The target is a Sigma-70-like protein from Bacillales.

Target sequence: MEMTTTKRQELQRKADVLKQYEVYGYQVAYYLLENEQLAAQAATQALIELLKDEQFFNQPESCQKQRTKQLCMKQSLLAKMSVSASNPSLSRT

Starting nanobody, numbered sequentially along the chain: QLQLVESGGGLVQAGGSMRLSCAASRNILVFSMGWHRQAPGKQRELVAKIGLISTDYADSVKGRFTISRDNTKNTVYLQMNSLKVEDTAVYYCAATNFLNGDTYWGQGTQVTVSS

Structure prediction before any mutation:
């Protein structure tokens, strides 16, 4: 399917923009989760969500950084809830 | 800390392919992983690096080399295709911690490309 060339170029542009936030996003998630595996997973999910957010790529860097923080916090809280539901004894100690 | 052990180097003819591996002593989820190389008489240069979602390559290797990581095996790979004599170098695996910027290096593996 040759119809994807322009879409491939657009995805690469978006990935290049997101590169500058991946370290920051991980740091936000790690602060909340204090677990390397959960933090990497949460930050990855947040970045994937941002890839789908067309408005993100039209925002100035300060807004992009804040949005990255917000999504990494969201994904981190979701990860915390999943761990608590799977192992309630960890959440009570 | 983090220990890195490279493997897969050796002698290969120009035009050939080779895959390098870098095994880490712990999970690598929190590290930006990369490959650097140092040819005789030259300074060490970045070849490729892979972050959480990003990859970057030196212009001299774009389209020929591919970096990848397998977090379940704590391993990073460098697939090198269409090798040239100028790719001859010691290749080093490097890891940089996302949280504090600490960088760890392997001992290196020799890649020799003969004409």
């Amino acid at each position: 399917m040759e119809m994807t060339t322009t879409k491939r170029q657009e995805l690469q542009r978006k990935a290049d923009v997101l590169k500058q936030y991946e370290v920051y996003g991980y740091q936000v998630a790690y602060y909340l989760l204090e677990n390397e595996q959960l933090a990497a997973q949460a930050a990855t999910q947040a970045l994937i969500e941002l890839l789908k957010d067309e408005q993100f790529f039209n925002q100035p860097e300060s807004c992009q950084k804040q949005r990255t923080k917000q999504l990494c916090m969201k994904q981190s809280l979701l990860a915390k809830m999943s761990v608590s539901a799977s192992n309630p004894s960890l959440s009570r100690t | 800390q983090l220990q890195l052990v490279e493997s897969g180097g050796g002698l290969v003819q120009a035009g050939g392919s080779m895959r390098l591996s870098c095994a880490a002593s712990r999970n690598i989820l929190v590290f930006s992983m990369g490959w650097h190389r140092q040819a005789p008489g030259k300074q060490r240069e970045l070849v490729a690096k892979i972050g959480l979602i990003s990859t970057d390559y030196a212009d001299s290797v774009k389209g020929r080399f591919t970096i990848s990581r397998d977090n379940t095996k704590n391993t990073v790979y460098l697939q090198m295709n269409s090798l040239k004599v100028e790719d001859t170098a010691v290749y080093y695996c490097a890891a940089t911690n996302f949280l504090n910027g600490d960088t760890y290096w392997g001992q290196g593996t020799q890649v020799t490309v003969s004409s």

Every structure and every gain, loss or lack of change described here is computed rather than measured.

## Candidate 1: L52F

L52F, in the nanobody's CDR2 loop, is predicted to diminish binding relative to the starting design. Leucine rests against target E22, A40 and A43 and makes a backbone hydrogen bond to E22. Phenylalanine keeps that bond and reaches target Y26 and L47, but leaves A43, while binder F98 loses its backbone hydrogen bond to target Q27. The larger ring may fit only by shifting the rest of the interface. The starting design remains the incumbent, the best design so far.

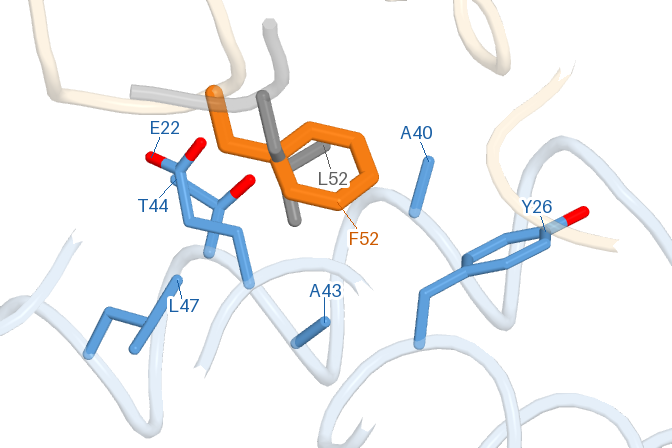
L52F among target E22, Y26, A40, A43 and L47, with the old side chain in gray, the new one in orange and target residues in blue. Only one of the repeated predictions is pictured each time, with dashes for its possible hydrogen bonds; the description keeps to bonds found in a majority of the models.

## Candidate 2: L52W

With L52W, predicted affinity falls sharply. No reliable bound structure emerges, so the new contacts are unknown. Leucine sits against the small target residues A40 and A43, close to the helix backbone, and tryptophan is plausibly too bulky for that space.

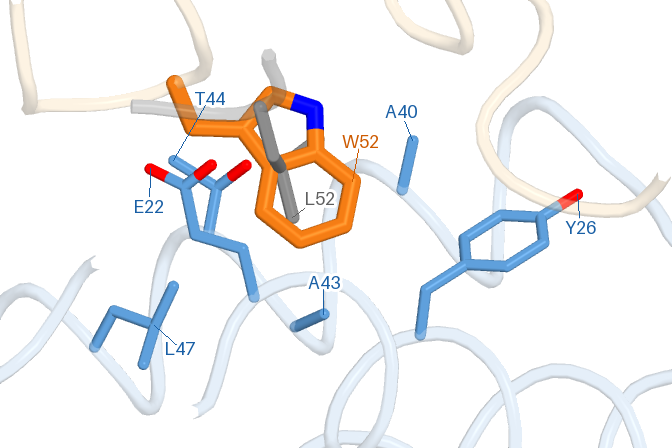
L52W with target E22, Y26, A40, A43, T44 and L47.

## Candidate 3: S54G

The CDR2 substitution S54G is expected to give a much weaker binder. Serine touches target K19 and hydrogen-bonds to target E22 through both backbone and side chain. The glycine variant cannot be placed with confidence. Removing the hydroxyl probably costs an important bond, and glycine may also loosen the loop.

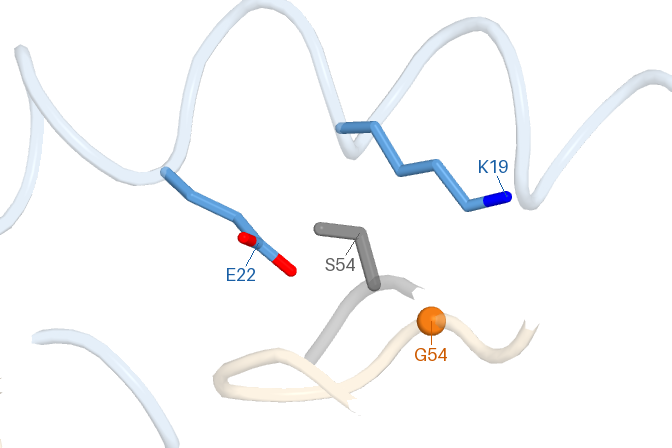
S54G beside target K19 and E22.

## Candidate 4: S54T

S54T is predicted to boost binding. Threonine preserves serine's hydrogen bonds to target E22 and its contact with K19, and now also packs against E22. Nearby, binder L52 gains contact with target Y26. The likely advantage is that threonine retains the hydroxyl while adding a methyl group, which can fill space and restrict backbone motion. This candidate becomes the incumbent.

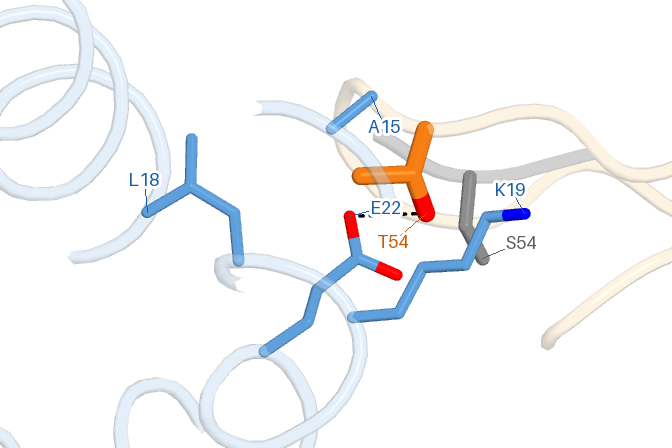
S54T with target A15, L18, K19 and E22.

## Candidate 5: I53H

Predicted affinity falls steeply with I53H, also in CDR2. In the incumbent, isoleucine lies against target T44 and L47 and makes a backbone hydrogen bond to E22. Histidine yields no dependable model of the complex. A flat, polar ring may be a poor match for this largely nonpolar patch.

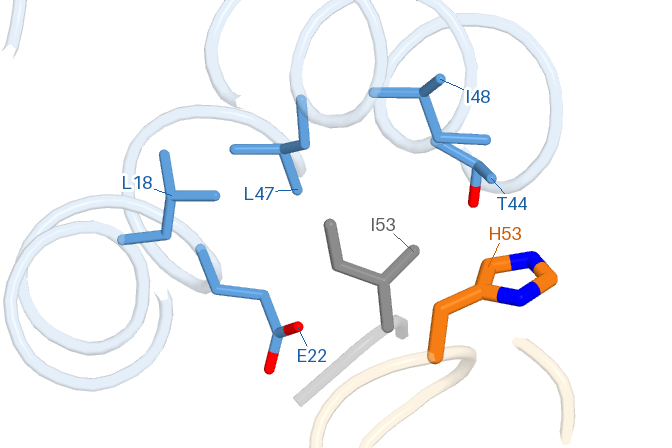
I53H laid onto the incumbent's pose, near target L18, E22, T44, L47 and I48.

## Candidate 6: T55Q

T55Q leaves predicted affinity essentially unchanged. This CDR2 position hydrogen-bonds to target K19 through the backbone, and does so with either residue. The side chain appears to contribute little, which would explain the tolerance. The incumbent keeps T55.

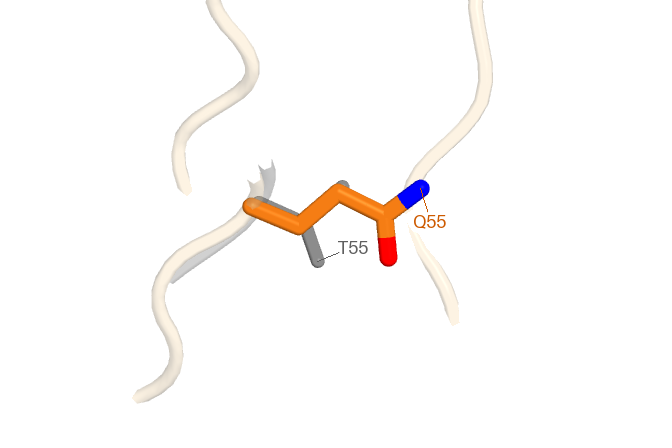
T55Q, with no target residue close enough to be drawn.

## Candidate 7: L99K

In CDR3, L99K is expected to make a weaker binder. Leucine nestles against target Y26, Q27 and Y30. Lysine forms a backbone hydrogen bond to Q27 and a hydrogen bond to Y30, but packs only against Y30. Elsewhere, binder T54 reaches target A15, while binder L52 leaves target Y26 and binder T55 loses its bond to K19. The new polar contacts apparently do not repay these losses.

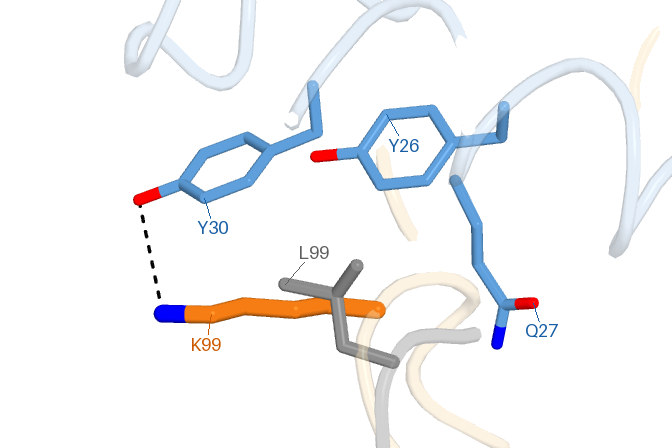
L99K against target Y26, Q27 and Y30.

## Candidate 8: T54A

T54A is predicted to diminish binding greatly. Alanine retains the contact with target K19 and the backbone bond to E22, but gives up the side-chain hydrogen bond and packing with E22. Binder L52 also leaves target Y26, and binder T55 and F98 lose their backbone bonds to target K19 and Q27, respectively. Together with the glycine result, this suggests that the hydroxyl helps hold the wider interface in place.

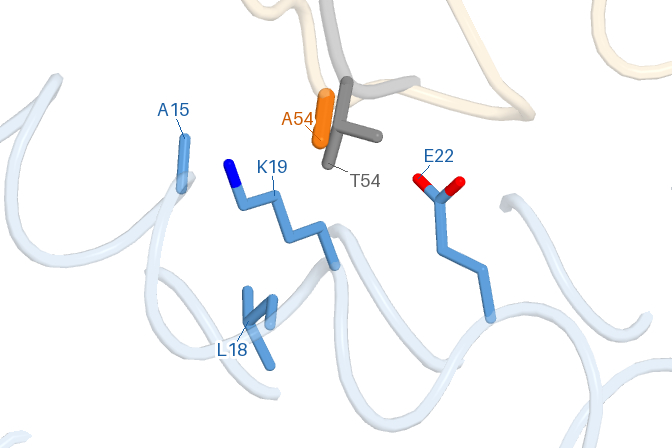
T54A near target A15, L18, K19 and E22.

## Candidate 9: L99R

Predicted affinity falls with L99R. Like lysine, arginine makes a backbone hydrogen bond to target Q27 and both bonds to and touches Y30, but lacks leucine's packing against Y26 and Q27. Binder L29, L52 and T55 also lose their respective contacts with target A40, Y26 and K19. This tyrosine-lined patch seems to prefer a compact hydrophobic partner to a long, charged one.

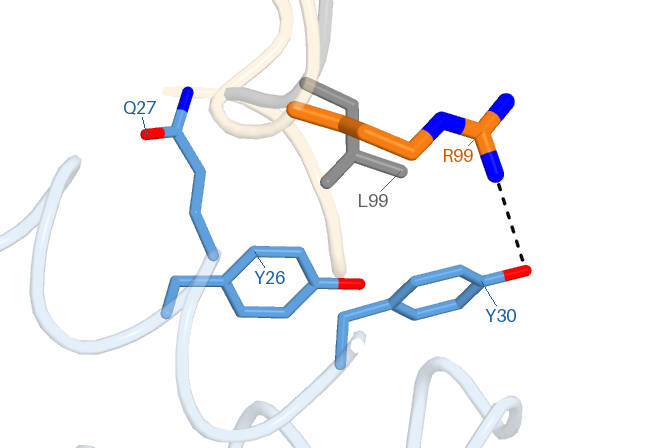
L99R beside target Y26, Q27 and Y30.

## Candidate 10: L99P

The L99P candidate is expected to be a far weaker binder. Its position on the target is too uncertain for contacts to be assigned. Proline probably cannot span target Y26, Q27 and Y30 as leucine does, and its ring constrains the backbone in a way that could distort CDR3.

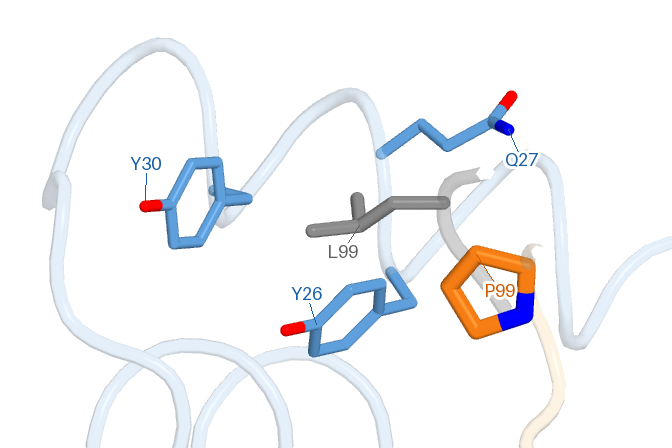
L99P with target Y26, Q27 and Y30.

## Candidate 11: D56Y

Back in CDR2, D56Y brings a large fall in predicted affinity. Aspartate forms a salt bridge with target K19, whereas the tyrosine variant has no trustworthy bound arrangement. Loss of the charge pairing is a reasonable explanation, although the added bulk could also matter.

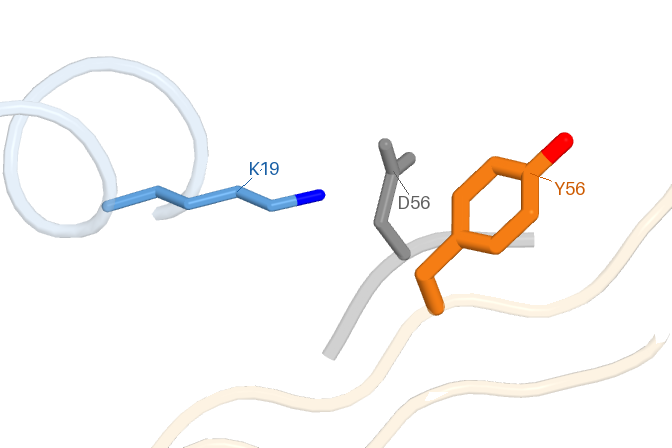
D56Y next to target K19.

## Candidate 12: F98R

Predicted affinity rises with F98R in CDR3. Arginine keeps phenylalanine's packing against target Y26 and the backbone hydrogen bond to Q27, but no longer touches V23. Elsewhere, binder V30 gains target Q37 and binder T54 gains A15, while binder L29 leaves Q37 and binder V30 and L52 both leave target Y26.

These exchanges do not clearly explain the gain. Arginine can pack well against an aromatic ring while exposing its charge to water, which may suit this position. The new incumbent carries S54T/F98R.

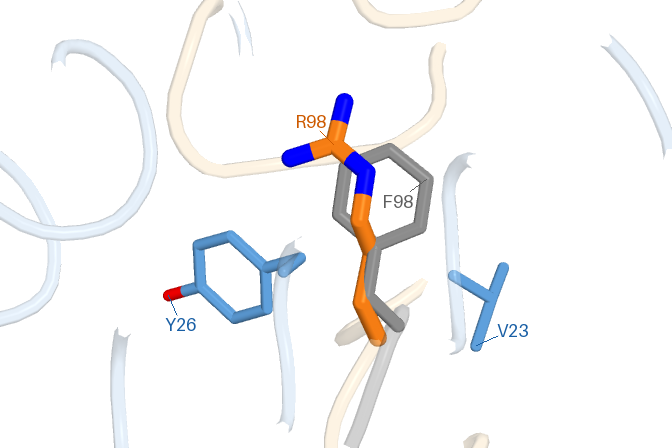
F98R against target V23 and Y26.

## Candidate 13: R26Y

The CDR1 substitution R26Y is predicted to leave binding about the same. The binder's arginine forms a salt bridge with target E36. Tyrosine replaces it with a hydrogen bond to the same residue, and binder N27 gains contact with target Q37. The trade seems roughly even, suggesting that a positive charge is not essential here. The incumbent retains R26.

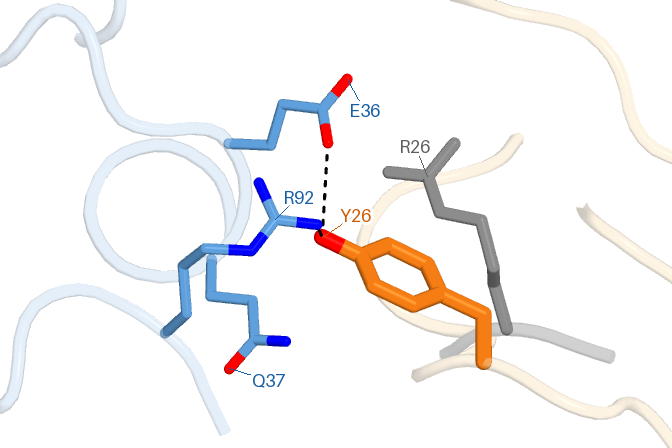
Binder R26Y with target E36, Q37 and R92.

## Candidate 14: R98I

R98I is predicted to diminish binding severely. Isoleucine still touches target Y26, but the backbone hydrogen bond to Q27 disappears. Binder L29 regains target Q37, binder V30 trades Q37 for target Y26, and binder L52 comes away from A40 and A43. Unlike phenylalanine and arginine, isoleucine branches right beside the backbone, so its shape may disturb how the loop sits.

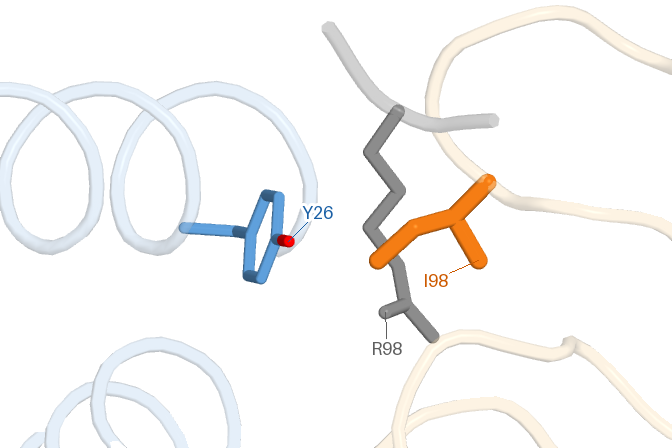
R98I beside target Y26.

## Candidate 15: N97H

N97H, in CDR3, is expected to yield a weaker binder. Asparagine only grazes target E36, whereas histidine packs against it and forms a hydrogen bond. Binder I53 also gains contact with target T44, and binder L99 with E36. The contacts do not account for the decline, a reminder that added interactions need not make a better design.

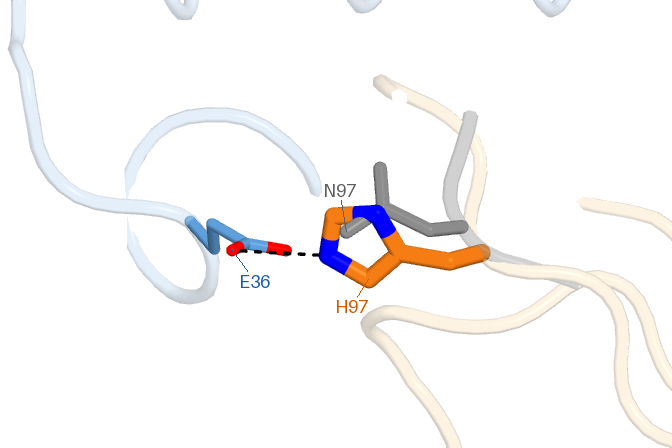
N97H next to target E36.

## Candidate 16: T54E

With T54E, predicted affinity falls far below the incumbent's. Threonine fits against target A15, K19 and E22 and hydrogen-bonds to E22; the glutamate variant gives no convincing complex. Glutamate lacks the hydroxyl donor and would bring a negative charge close to E22, so lost bonding and repulsion are both plausible causes.

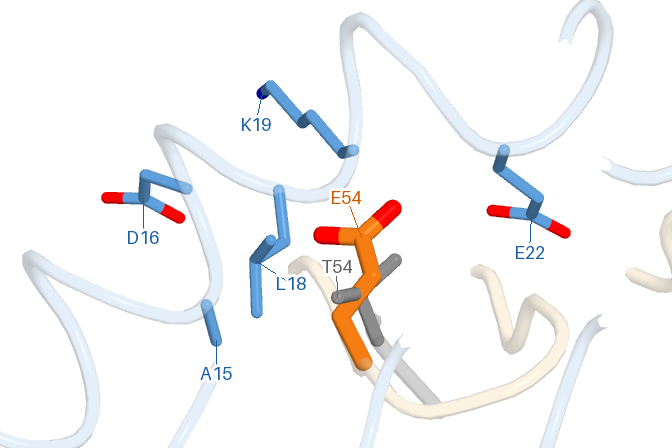
T54E among target A15, D16, L18, K19 and E22.

## Candidate 17: L52V

A much weaker binder is expected from L52V. In the incumbent, leucine contacts target A40, A43 and L47 and makes a backbone bond to E22. With valine, the binding geometry is unresolved, but the shorter side chain may fail to reach that surface. Since the larger aromatic residues also fare worse, the site appears selective for leucine's size and shape.

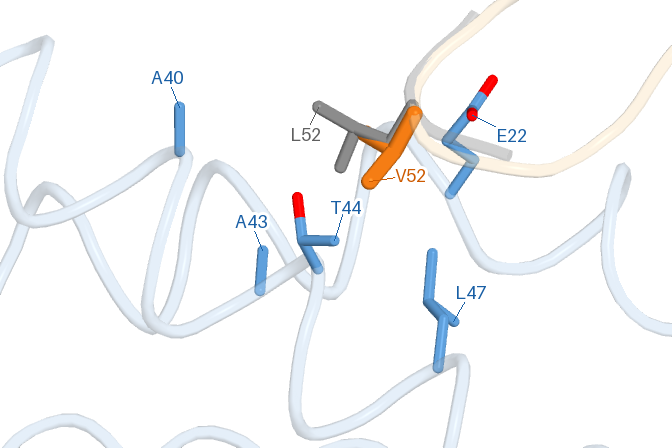
L52V with target E22, A40, A43, T44 and L47.

## Candidate 18: L29Y

In CDR1, L29Y is predicted to boost binding. Leucine touches only target A40 in the incumbent. Tyrosine keeps that contact, extends across E36 and Q37, and hydrogen-bonds to Q37. Binder V30 exchanges target Q37 for Y26, and binder R98 gains target V23. A broad ring with a polar tip seems well matched to this mixed polar and nonpolar stretch of helix. The substitution is carried forward.

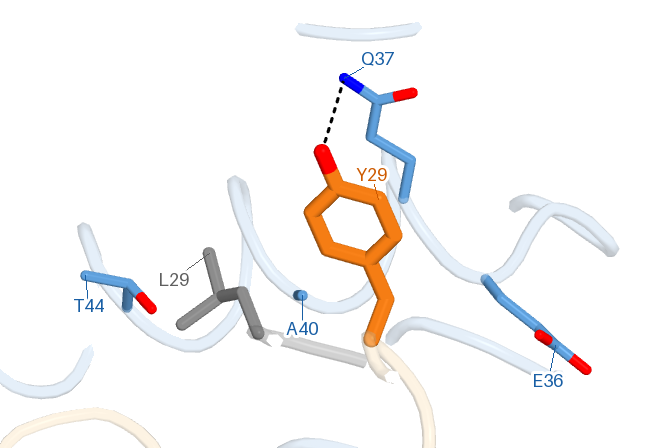
L29Y against target E36, Q37, A40 and T44.

## The best design

The best candidate overall carries L29Y/S54T/F98R. It is expected to be a much stronger binder than the starting design, and its interface is modelled with confidence.

Final sequence: QLQLVESGGGLVQAGGSMRLSCAASRNIYVFSMGWHRQAPGKQRELVAKIGLITTDYADSVKGRFTISRDNTKNTVYLQMNSLKVEDTAVYYCAATNRLNGDTYWGQGTQVTVSS

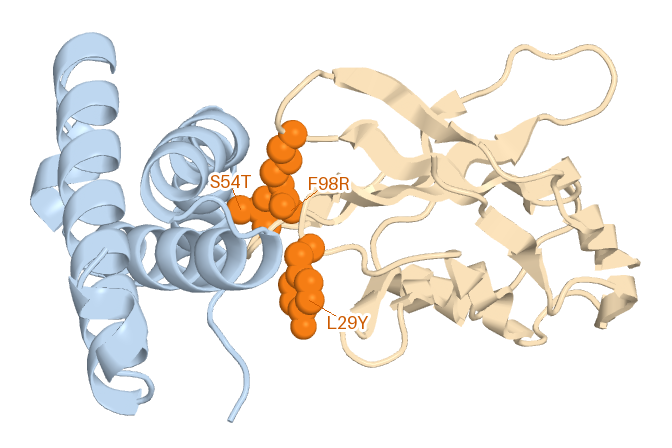
The whole final complex, with the target in pale blue, the binder in pale orange and the side chains of L29Y/S54T/F98R as orange spheres.

## What this target wants from a binder

The predictions favor a closely fitted CDR2 built around target E22 and K19. Binder positions 52 to 54 make backbone hydrogen bonds to E22, and position 54 does best with a small hydroxyl-bearing side chain, threonine ahead of serine. Binder L52 and I53 cover the surface formed by target A40, A43, T44 and L47, while binder D56 supplies a negative charge for K19.

In CDR3, the favored partners for target V23, Y26, Q27 and Y30 are arginine at 98, with its backbone bond intact, and hydrophobic leucine at 99. In CDR1, tyrosine at 29 combines packing with a hydrogen bond to target Q37. Binder positions 26 and 55 seem more forgiving, though each is tested with only one alternative.

The predictions argue against aromatic residues or valine at binder position 52, histidine at 53 or 97, loss of the hydroxyl at 54, tyrosine at 56, isoleucine at 98, and a positive charge or proline at 99. Overall, they favor preserving the hydrogen bonds to target E22 and Q27 and the close hydrophobic fit around them.